# A three-helix face for a polyhydroxyalkanoic acid synthase

## The starting design on its target

The target is a polyhydroxyalkanoic acid synthase from Corallincola, shown here as what may be a single domain. Everything below, structures and outcomes alike, comes from a structure prediction model rather than from measurement, and real binding may differ.

Target sequence: MAAILLVRAHDLGHDKVRELSEKVADKLAEKYGIEWQWQEELLIFTHDGGADGHLRPTEHQLEISIKLGFMLSLFKDSIETSINEQLDRLLS

Starting design: NEERKKIIKILFKMIRKALKKFREAIENGGDEEKLKEIIYSILELFEILLKEMGLYKEAEFLFFLFEVFKEEGLIDYEKIFNAFEEDFKFLENQ

The predicted pose of the binder on its target:
Amino acid sequence: MAAILLVRAHDLGHDKVRELSEKVADKLAEKYGIEWQWQEELLIFTHDGGADGHLRPTEHQLEISIKLGFMLSLFKDSIETSINEQLDRLLS
Amino acid sequence: NEERKKIIKILFKMIRKALKKFREAIENGGDEEKLKEIIYSILELFEILLKEMGLYKEAEFLFFLFEVFKEEGLIDYEKIFNAFEEDFKFLENQ
């Protein structure tokens, strides 16, 4: 099993970073077909093909954690690159 | 059951052979088209293996991700091959 953990600093504040988290989740849903929902402070996402994870927005950080099913580890670097590019666009 | 276990053992042997063929292609300077052809063969064998294990949605998602990242130019064939070998060794030891 492989895992991706990305942490990005921001100066948006809590409310705006939660809005950004929804935009990130919407892009992931559009591109990869994930489903997502809020569970308190965590935006939880899943794909029944074997990927799940969460976004954790806080006052000064956005954390993204992804667990990849056994065979999806083949694409760990590709997925990480794709998400970093999305974050670069949305956080600039 | 015993019949499924026999099928899985055959699939392991076929995958091991395909991985060896891919390594030889990399070492002999195989072009991108040859590497793609061998990778598709390996993915097809993994698809059958995953289906024998009851993991149909995982098999479908695996192919989807390969096509997405191939089109975006995010596939590093040597890194994918190394990940295949690691994942395959893990499976063989189960």

The binder is a small helical protein. Its helices 2, 3 and 4 faced the target, while helix 1 stayed off it. Most of the surface it covered was greasy: the target's Phe70, Met71, Leu72, Leu74 and Phe75, with Tyr32 to one side and the loop residues Asp48 and Gly49 at an edge.

Helix 3 carried the centre. Its Phe61 lay against His47, Gly49 and Leu72, Leu62 and Leu65 reached Phe75, and Phe69 sat among Tyr32, Phe75, Ser78 and Ile79. Helix 2 offered Phe46 and Leu50 to Met71, and helix 4 covered Phe70 and Leu74. Charge pairs framed this patch: the binder's Glu72 with the target's Lys31, and its Lys79 with Asp77. This design was the first template.

## Helices 3 and 4 along the Phe70 to Phe75 stretch

The first mutant carried glutamine in place of Glu58, isoleucine in place of Val68 and valine in place of Asp87. Its predicted affinity fell sharply, and the template stayed as it was. Before the edits, Glu58 touched Gly49, Val68 only grazed Lys31 and Tyr32, and Asp87 lay by Phe70 and Met71 with a hydrogen bond to Ser73. Afterwards the model found no placement it could trust, so the new contacts cannot be read and no single edit can be blamed.

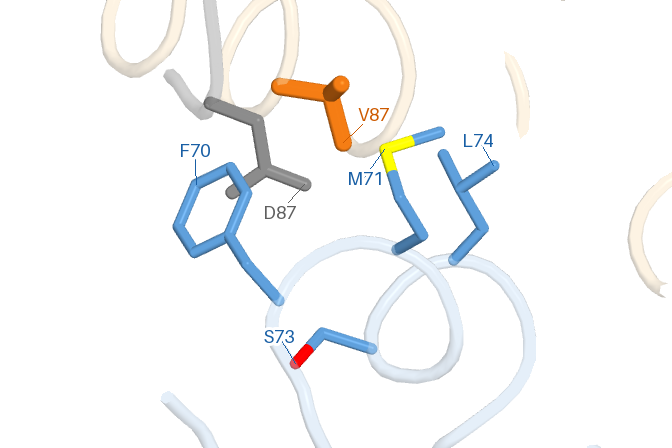
Valine in place of the binder's Asp87, with the old side chain gray, the new one orange, and the target's Phe70, Met71, Ser73 and Leu74 blue. Throughout, dashed lines are the polar contacts of just the one model drawn; a bond that most other predictions lack is treated as absent in the text.

Next came tyrosine in place of Phe61, isoleucine in place of Phe69 and tyrosine in place of Phe84. This mutant was predicted to bind far worse than the template, which was kept. All three phenylalanines had been in contact with the target, Phe84 through Leu74. Each edit either added a hydroxyl or removed a ring, which may suit a greasy surface poorly, but the modelled complex lost its definition and the three effects cannot be separated.

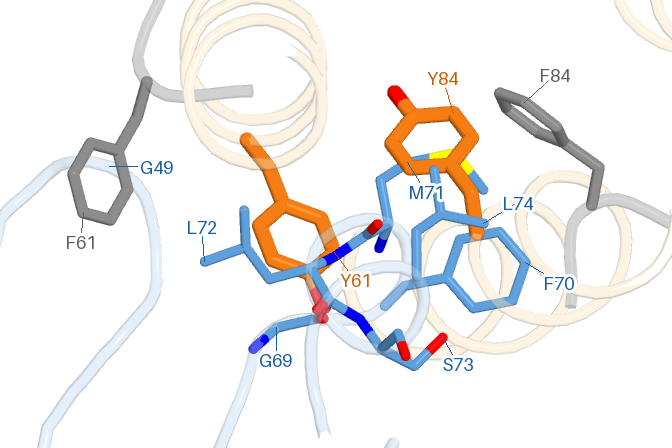
Tyrosine in place of Phe61 and of Phe84, laid onto the earlier design's pose, with the target's Gly49 and Gly69 to Leu74.

Another mutant paired glutamine in place of Glu58 with methionine in place of Ile80 and asparagine in place of Ala83. Computed binding went up, and this mutant became the template. Gln58 kept its place against Gly49 without the negative charge. Met80 held Phe75 and added Leu74, while Asn83 exchanged Ala83's contact with Leu74 for a hydrogen bond to Asp77. Elsewhere, Leu50 gained Phe70, and Lys79 still touched Asp77 but no longer formed the salt bridge. The gain belongs to the three edits jointly; better reach along the target's helix may be part of it.

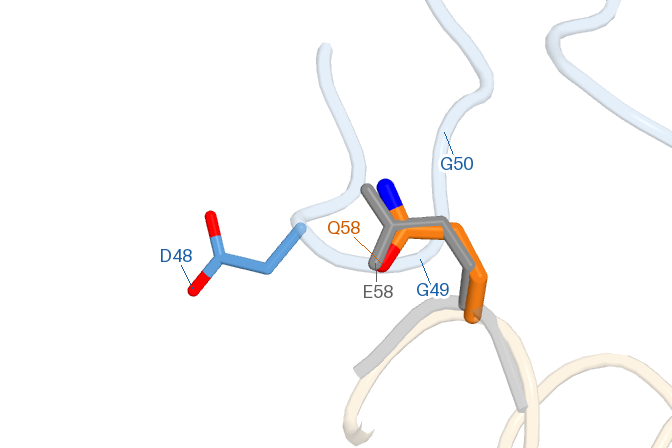
Glutamine in place of Glu58, near the target's Asp48, Gly49 and Gly50.

## The helix 3 aromatics, from Gly49 to Tyr32

Tyrosine in place of Phe61 was then tried by itself. It was predicted to destabilize the complex severely, so the template did not change. Phe61 had rested on His47, Gly49 and Leu72; with tyrosine there, no reliable pose emerged. The only chemical difference is a hydroxyl, which was perhaps unwelcome on a ring lying partly against a leucine.

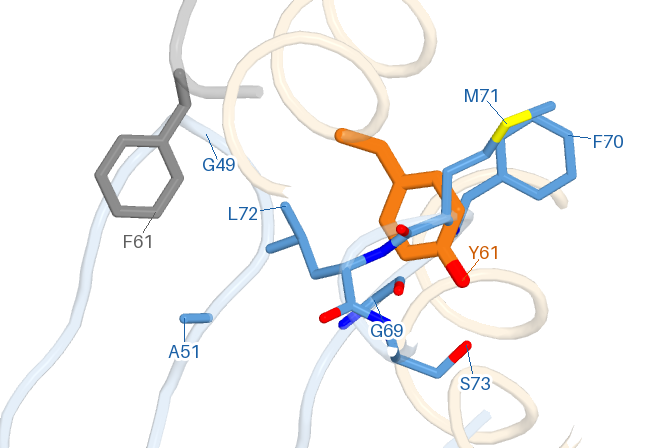
Tyrosine in place of Phe61, laid onto the earlier design's pose, with the target's Gly49, Ala51 and Gly69 to Ser73.

The same kind of edit followed one turn along the helix, with tyrosine in place of Phe64. This mutant, too, was a far poorer predicted binder, and the template stood. Phe64 had lain against the target's Tyr32, a contact between two aromatic rings. The added hydroxyl may have fitted badly there, though the contacts alone do not show why so small an edit cost so much.

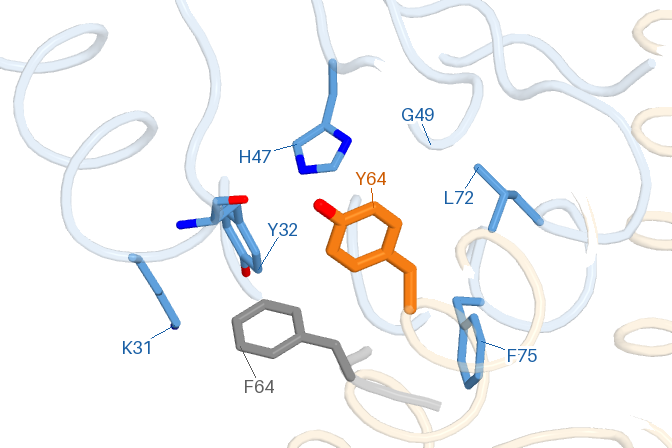
Tyrosine in place of Phe64, laid onto the earlier design's pose, with the target's Lys31, Tyr32, His47, Gly49, Leu72 and Phe75.

Three neighbours were edited together next: tyrosine in place of Leu62, isoleucine in place of Leu65 and phenylalanine in place of Val68. Predicted affinity dropped steeply, and the mutant was set aside. Leu62 had touched Phe75, Leu65 had bridged Tyr32 and Phe75, and Val68 had done little. With the binding pose lost, the cost cannot be assigned to any one of them.

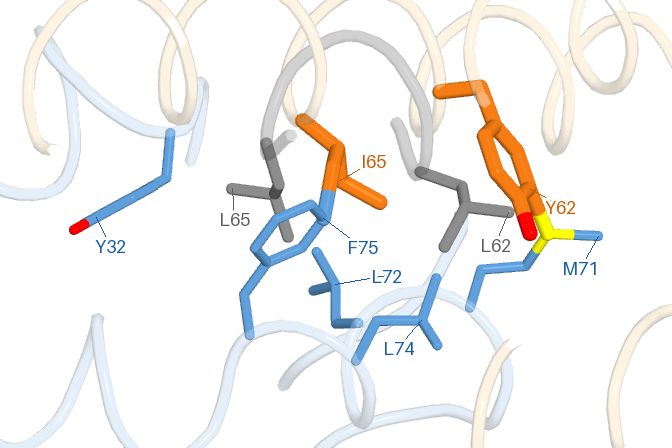
Isoleucine in place of Leu65 and tyrosine in place of Leu62, with the target's Tyr32, Met71, Leu72, Leu74 and Phe75.

A further mutant had glycine in place of Leu49, and phenylalanine in place of Met53, Leu65 and Ile75. It was predicted to bind much worse, leaving the template in force. Met53 had covered Phe70 and Leu65 had held Tyr32 and Phe75, whereas Leu49 and Ile75 made only fleeting contact. Glycine loosens helices, which might have contributed, but the edits came as a set and gave no dependable pose.

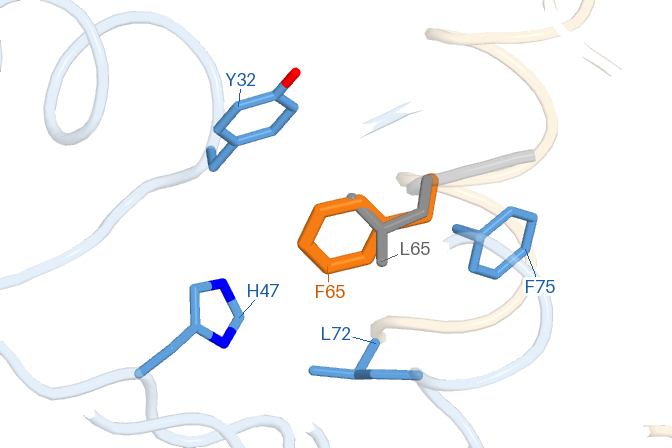
Phenylalanine in place of Leu65, with the target's Tyr32, His47, Leu72 and Phe75.

## Helix 2 and the middle of helix 3

On helix 2, methionine in place of Phe46 was a single edit. Computed binding went down by a wide margin, and the template was retained. Phe46 had covered Met71 and Leu74; Met46 kept no lasting contact with the target, and nearby Leu50 let go of Phe70. The flat aromatic ring was probably doing work that a thin, flexible chain did not.

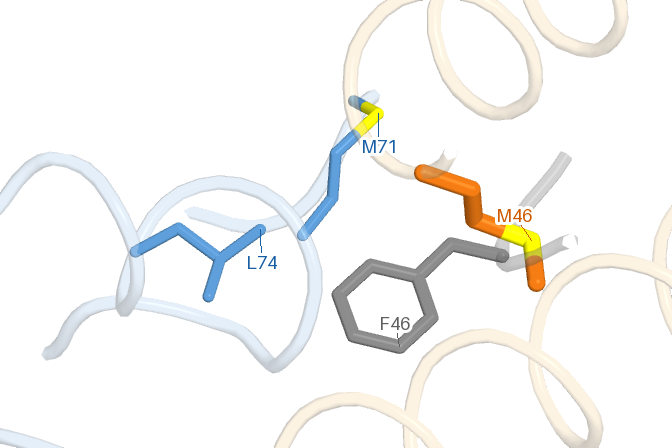
Methionine in place of Phe46, with the target's Met71 and Leu74.

Four edits then arrived at once: tyrosine in place of Phe61, lysine in place of Phe64, leucine in place of Met80 and methionine in place of Phe84. The result was predicted to be strongly destabilizing, and the template carried on. Tyr61 alone had already done badly in this same template, so it could account for much of the loss. Lys64 would also set a charge where a ring had met Tyr32. Neither share can be measured, since the model again gave no settled complex.

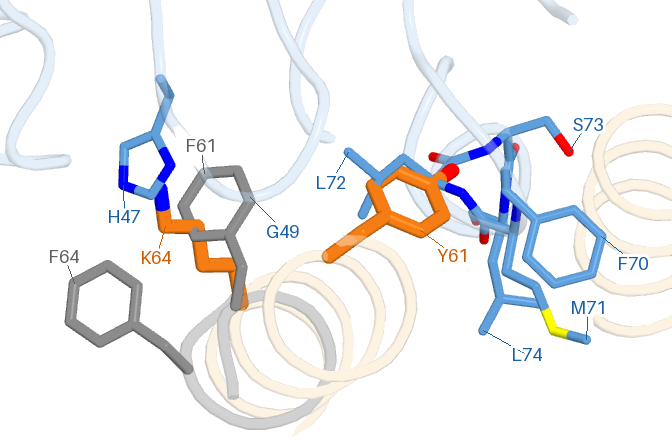
Tyrosine in place of Phe61 and lysine in place of Phe64, laid onto the earlier design's pose, with the target's His47, Gly49 and Phe70 to Leu74.

Phenylalanine in place of Leu65 was next tested alone. Predicted affinity rose by a large step, and this mutant became the new template. Leu65 had touched Tyr32 and Phe75; Phe65 kept both and added His47, Met71 and Leu72. Around it, Phe46 gained Phe70, and the side chain of Gln58 left Gly49 to hydrogen bond with the backbone of Phe70 and Met71. Phe61 moved off Leu72, and Phe84 off Met71. The likeliest reason for the gain is size: a larger, flat side chain covers more of this greasy centre.

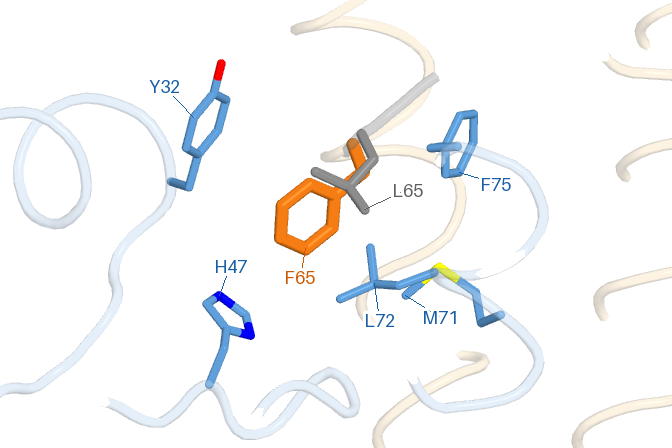
Phenylalanine in place of Leu65, with the target's Tyr32, His47, Met71, Leu72 and Phe75.

The following mutant combined tyrosine in place of Leu49, phenylalanine in place of Gln58 and asparagine in place of Leu74. It was a far poorer predicted binder, and the template was unchanged. Phenylalanine cannot replace the hydrogen bonds from Gln58's side chain, which may have hurt. Leu74 had also been busy, touching Ser78, Thr81 and Ser82 and bonding to Ser78 through its own backbone. With no trustworthy pose, the edits remain entangled.

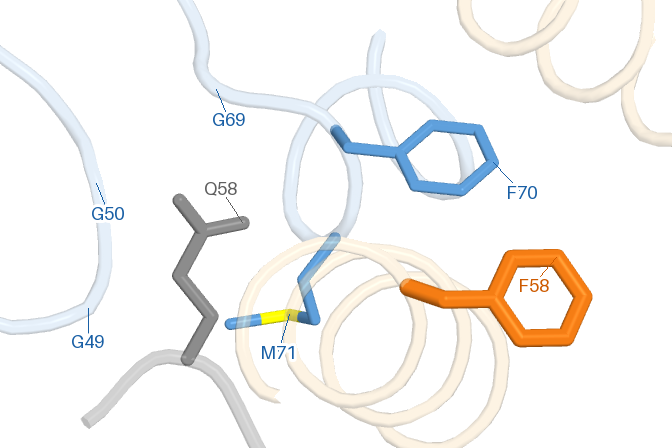
Phenylalanine in place of Gln58, laid onto the earlier design's pose, with the target's Gly49, Gly50, Gly69, Phe70 and Met71.

## Around Phe70, from helix 2 to helix 4

Another set joined phenylalanine in place of Leu50, tyrosine in place of Leu55, tyrosine in place of Phe61 and valine in place of Asp87. This mutant was predicted to bind better, and it took over as the template. Phe50 and Tyr55 kept their predecessors' contacts, with Phe70 and Met71 and with Phe70. Tyr61 likewise kept His47, Asp48 and Gly49. Asp87 had merely brushed Ser73, while Val87 reached Phe70, Ser73 and Leu74, a natural match for an uncharged side chain. Phe46 gave up Phe70 and Met71 in exchange.

No one edit earns the credit. Still, tyrosine at position 61 was now tolerated, perhaps because the ring no longer lay against Leu72 and its hydroxyl had more polar surroundings.

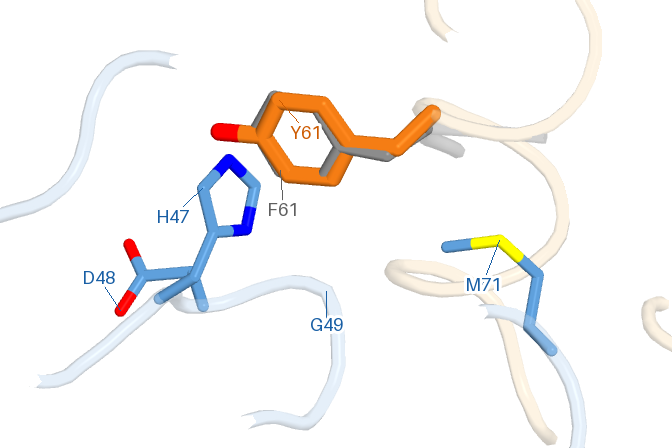
Tyrosine in place of Phe61, with the target's His47, Asp48, Gly49 and Met71.

At the rim, one mutant took asparagine in place of Asp76, alanine in place of Phe81, methionine in place of Phe84 and asparagine in place of Glu86. Predicted affinity was essentially unchanged, and the template was kept. Positions 76 and 81 had no lasting contact before or after, position 86 just grazed Met1 either way, and Met84 held Leu74 as Phe84 had. Little was altered at the interface, which fits the flat result.

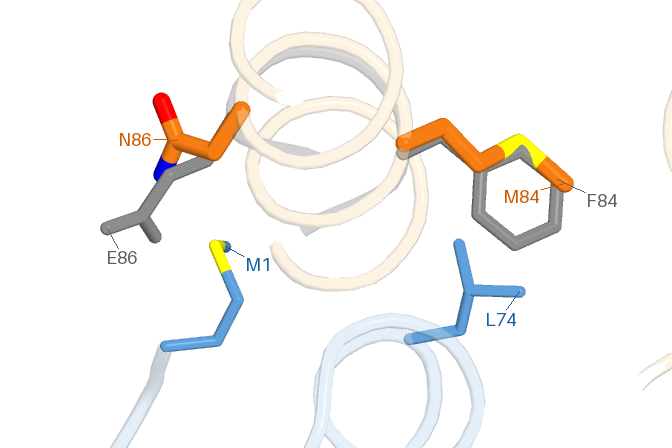
Methionine in place of Phe84 and asparagine in place of Glu86, with the target's Met1 and Leu74.

## Helix 3 between Asp48 and Phe75

Here tryptophan in place of Lys57 was joined by alanine in place of Tyr61 and leucine in place of Phe69. Computed binding went down heavily, and the template held. The binder settled in a different pose: Trp57 lay on Leu74, Ala61 scarcely met the target, and Leu69 touched Phe70 instead of Tyr32, Phe75, Ser78 and Ile79. Two aromatic rings were lost from helix 3, a plausible cause, though Trp57 may have shifted the pose as well.

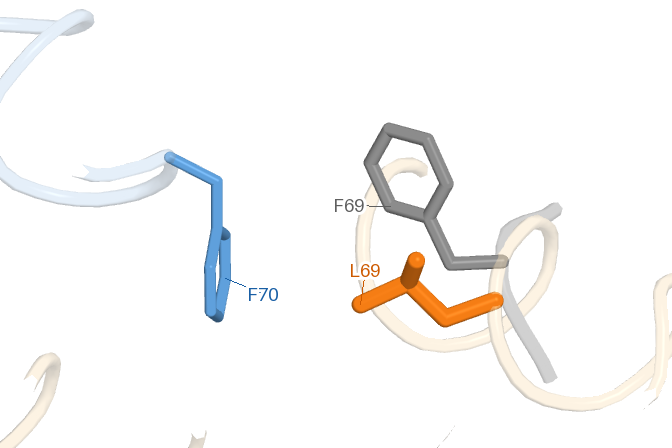
Leucine in place of Phe69, with the old binder laid onto the new pose and the target's Phe70.

Phenylalanine in place of Leu62 came as a single edit. It was predicted to destabilize the complex strongly, so the template remained. Leu62 had touched Met71 and Phe75; Phe62 kept Met71 but swapped Phe75 for Leu74. Its neighbours shifted too: Phe64 lost Tyr32 and Gln58 lost Phe70, outweighing new contacts from Lys57 and Tyr61. The larger ring was probably too bulky for this spot.

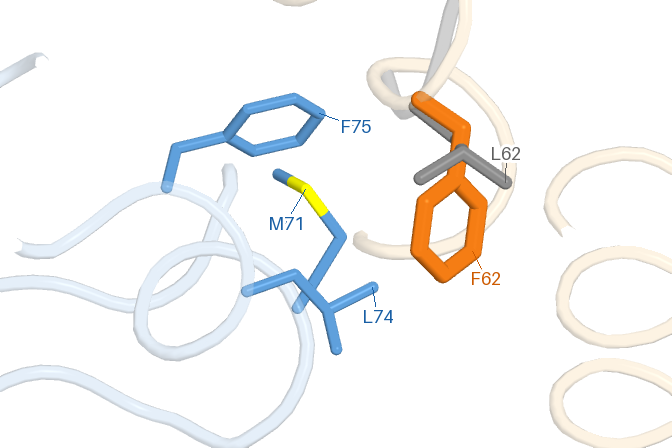
Phenylalanine in place of Leu62, with the target's Met71, Leu74 and Phe75.

One more mutant brought phenylalanine in place of Gln58, valine in place of Asn83 and tryptophan in place of Glu86. It was predicted to bind far worse, and the template was not replaced. Gln58 had lain against Phe70 and Met71, and Asn83 had touched Leu74 and hydrogen bonded to Asp77, a bond that valine's side chain cannot make. That loss may matter, but the pose was unreliable and the edits were not separated.

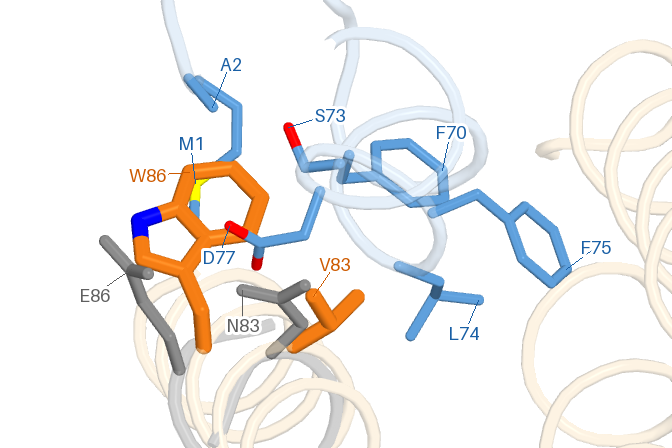
Tryptophan in place of Glu86 and valine in place of Asn83, laid onto the earlier design's pose, with the target's Met1, Ala2, Phe70, Ser73, Leu74, Phe75 and Asp77.

## The whole interface

The best design overall was therefore the mutant that brought in Phe50, Tyr55, Tyr61 and Val87, on top of the earlier Gln58, Met80, Asn83 and Phe65. Its predicted affinity was far above that of the starting design, and its modelled pose was confident.

Final design: NEERKKIIKILFKMIRKALKKFREAIENGGDEEKLKEIIYSILELFEILFKEMGYYKQAEYLFFFFEVFKEEGLIDYEKMFNNFEEVFKFLENQ

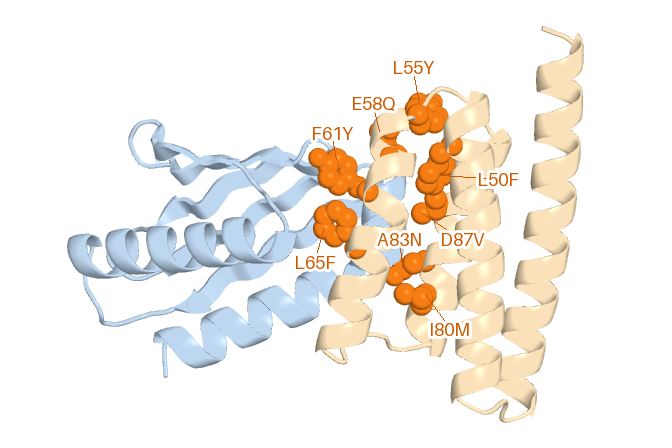
The whole final complex, with the target pale blue, the binder pale orange, and the side chains that differ from the start shown as orange spheres.

## What this target wants from a binder

The predictions favor a greasy, ring-rich helix 3 against Tyr32, Met71, Leu72 and Phe75. Position 65 is the clearest case: phenylalanine by itself brought a large predicted gain, although it could not rescue the set that included Gly49. Position 64 favors phenylalanine over tyrosine, and position 46 favors it over methionine. Position 69 probably wants phenylalanine too, but isoleucine and leucine were tried there only alongside other edits.

Bigger is not always better. Position 62 favors leucine, since phenylalanine alone was predicted to be costly. At position 61 the surroundings decide: tyrosine did badly before Phe65 was in place and was accepted afterwards, as part of a set.

Along Phe70 to Asp77, glutamine at 58, methionine at 80 and asparagine at 83 look suitable as a group, and phenylalanine at 58 is best avoided, though it was never tested alone. Valine at 87 is promising but not proven: it was present in one mutant that fell and one that rose. Position 84 accepted methionine in the final template, so a ring there seems optional.

The pairing of Glu72 with Lys31 lasted from start to finish and is worth keeping, though no edit tested it. The rim near Met1 offers little to gain. Above all, the predictions warn against adding a hydroxyl, a charge or extra bulk to the greasy centre without checking each edit by itself.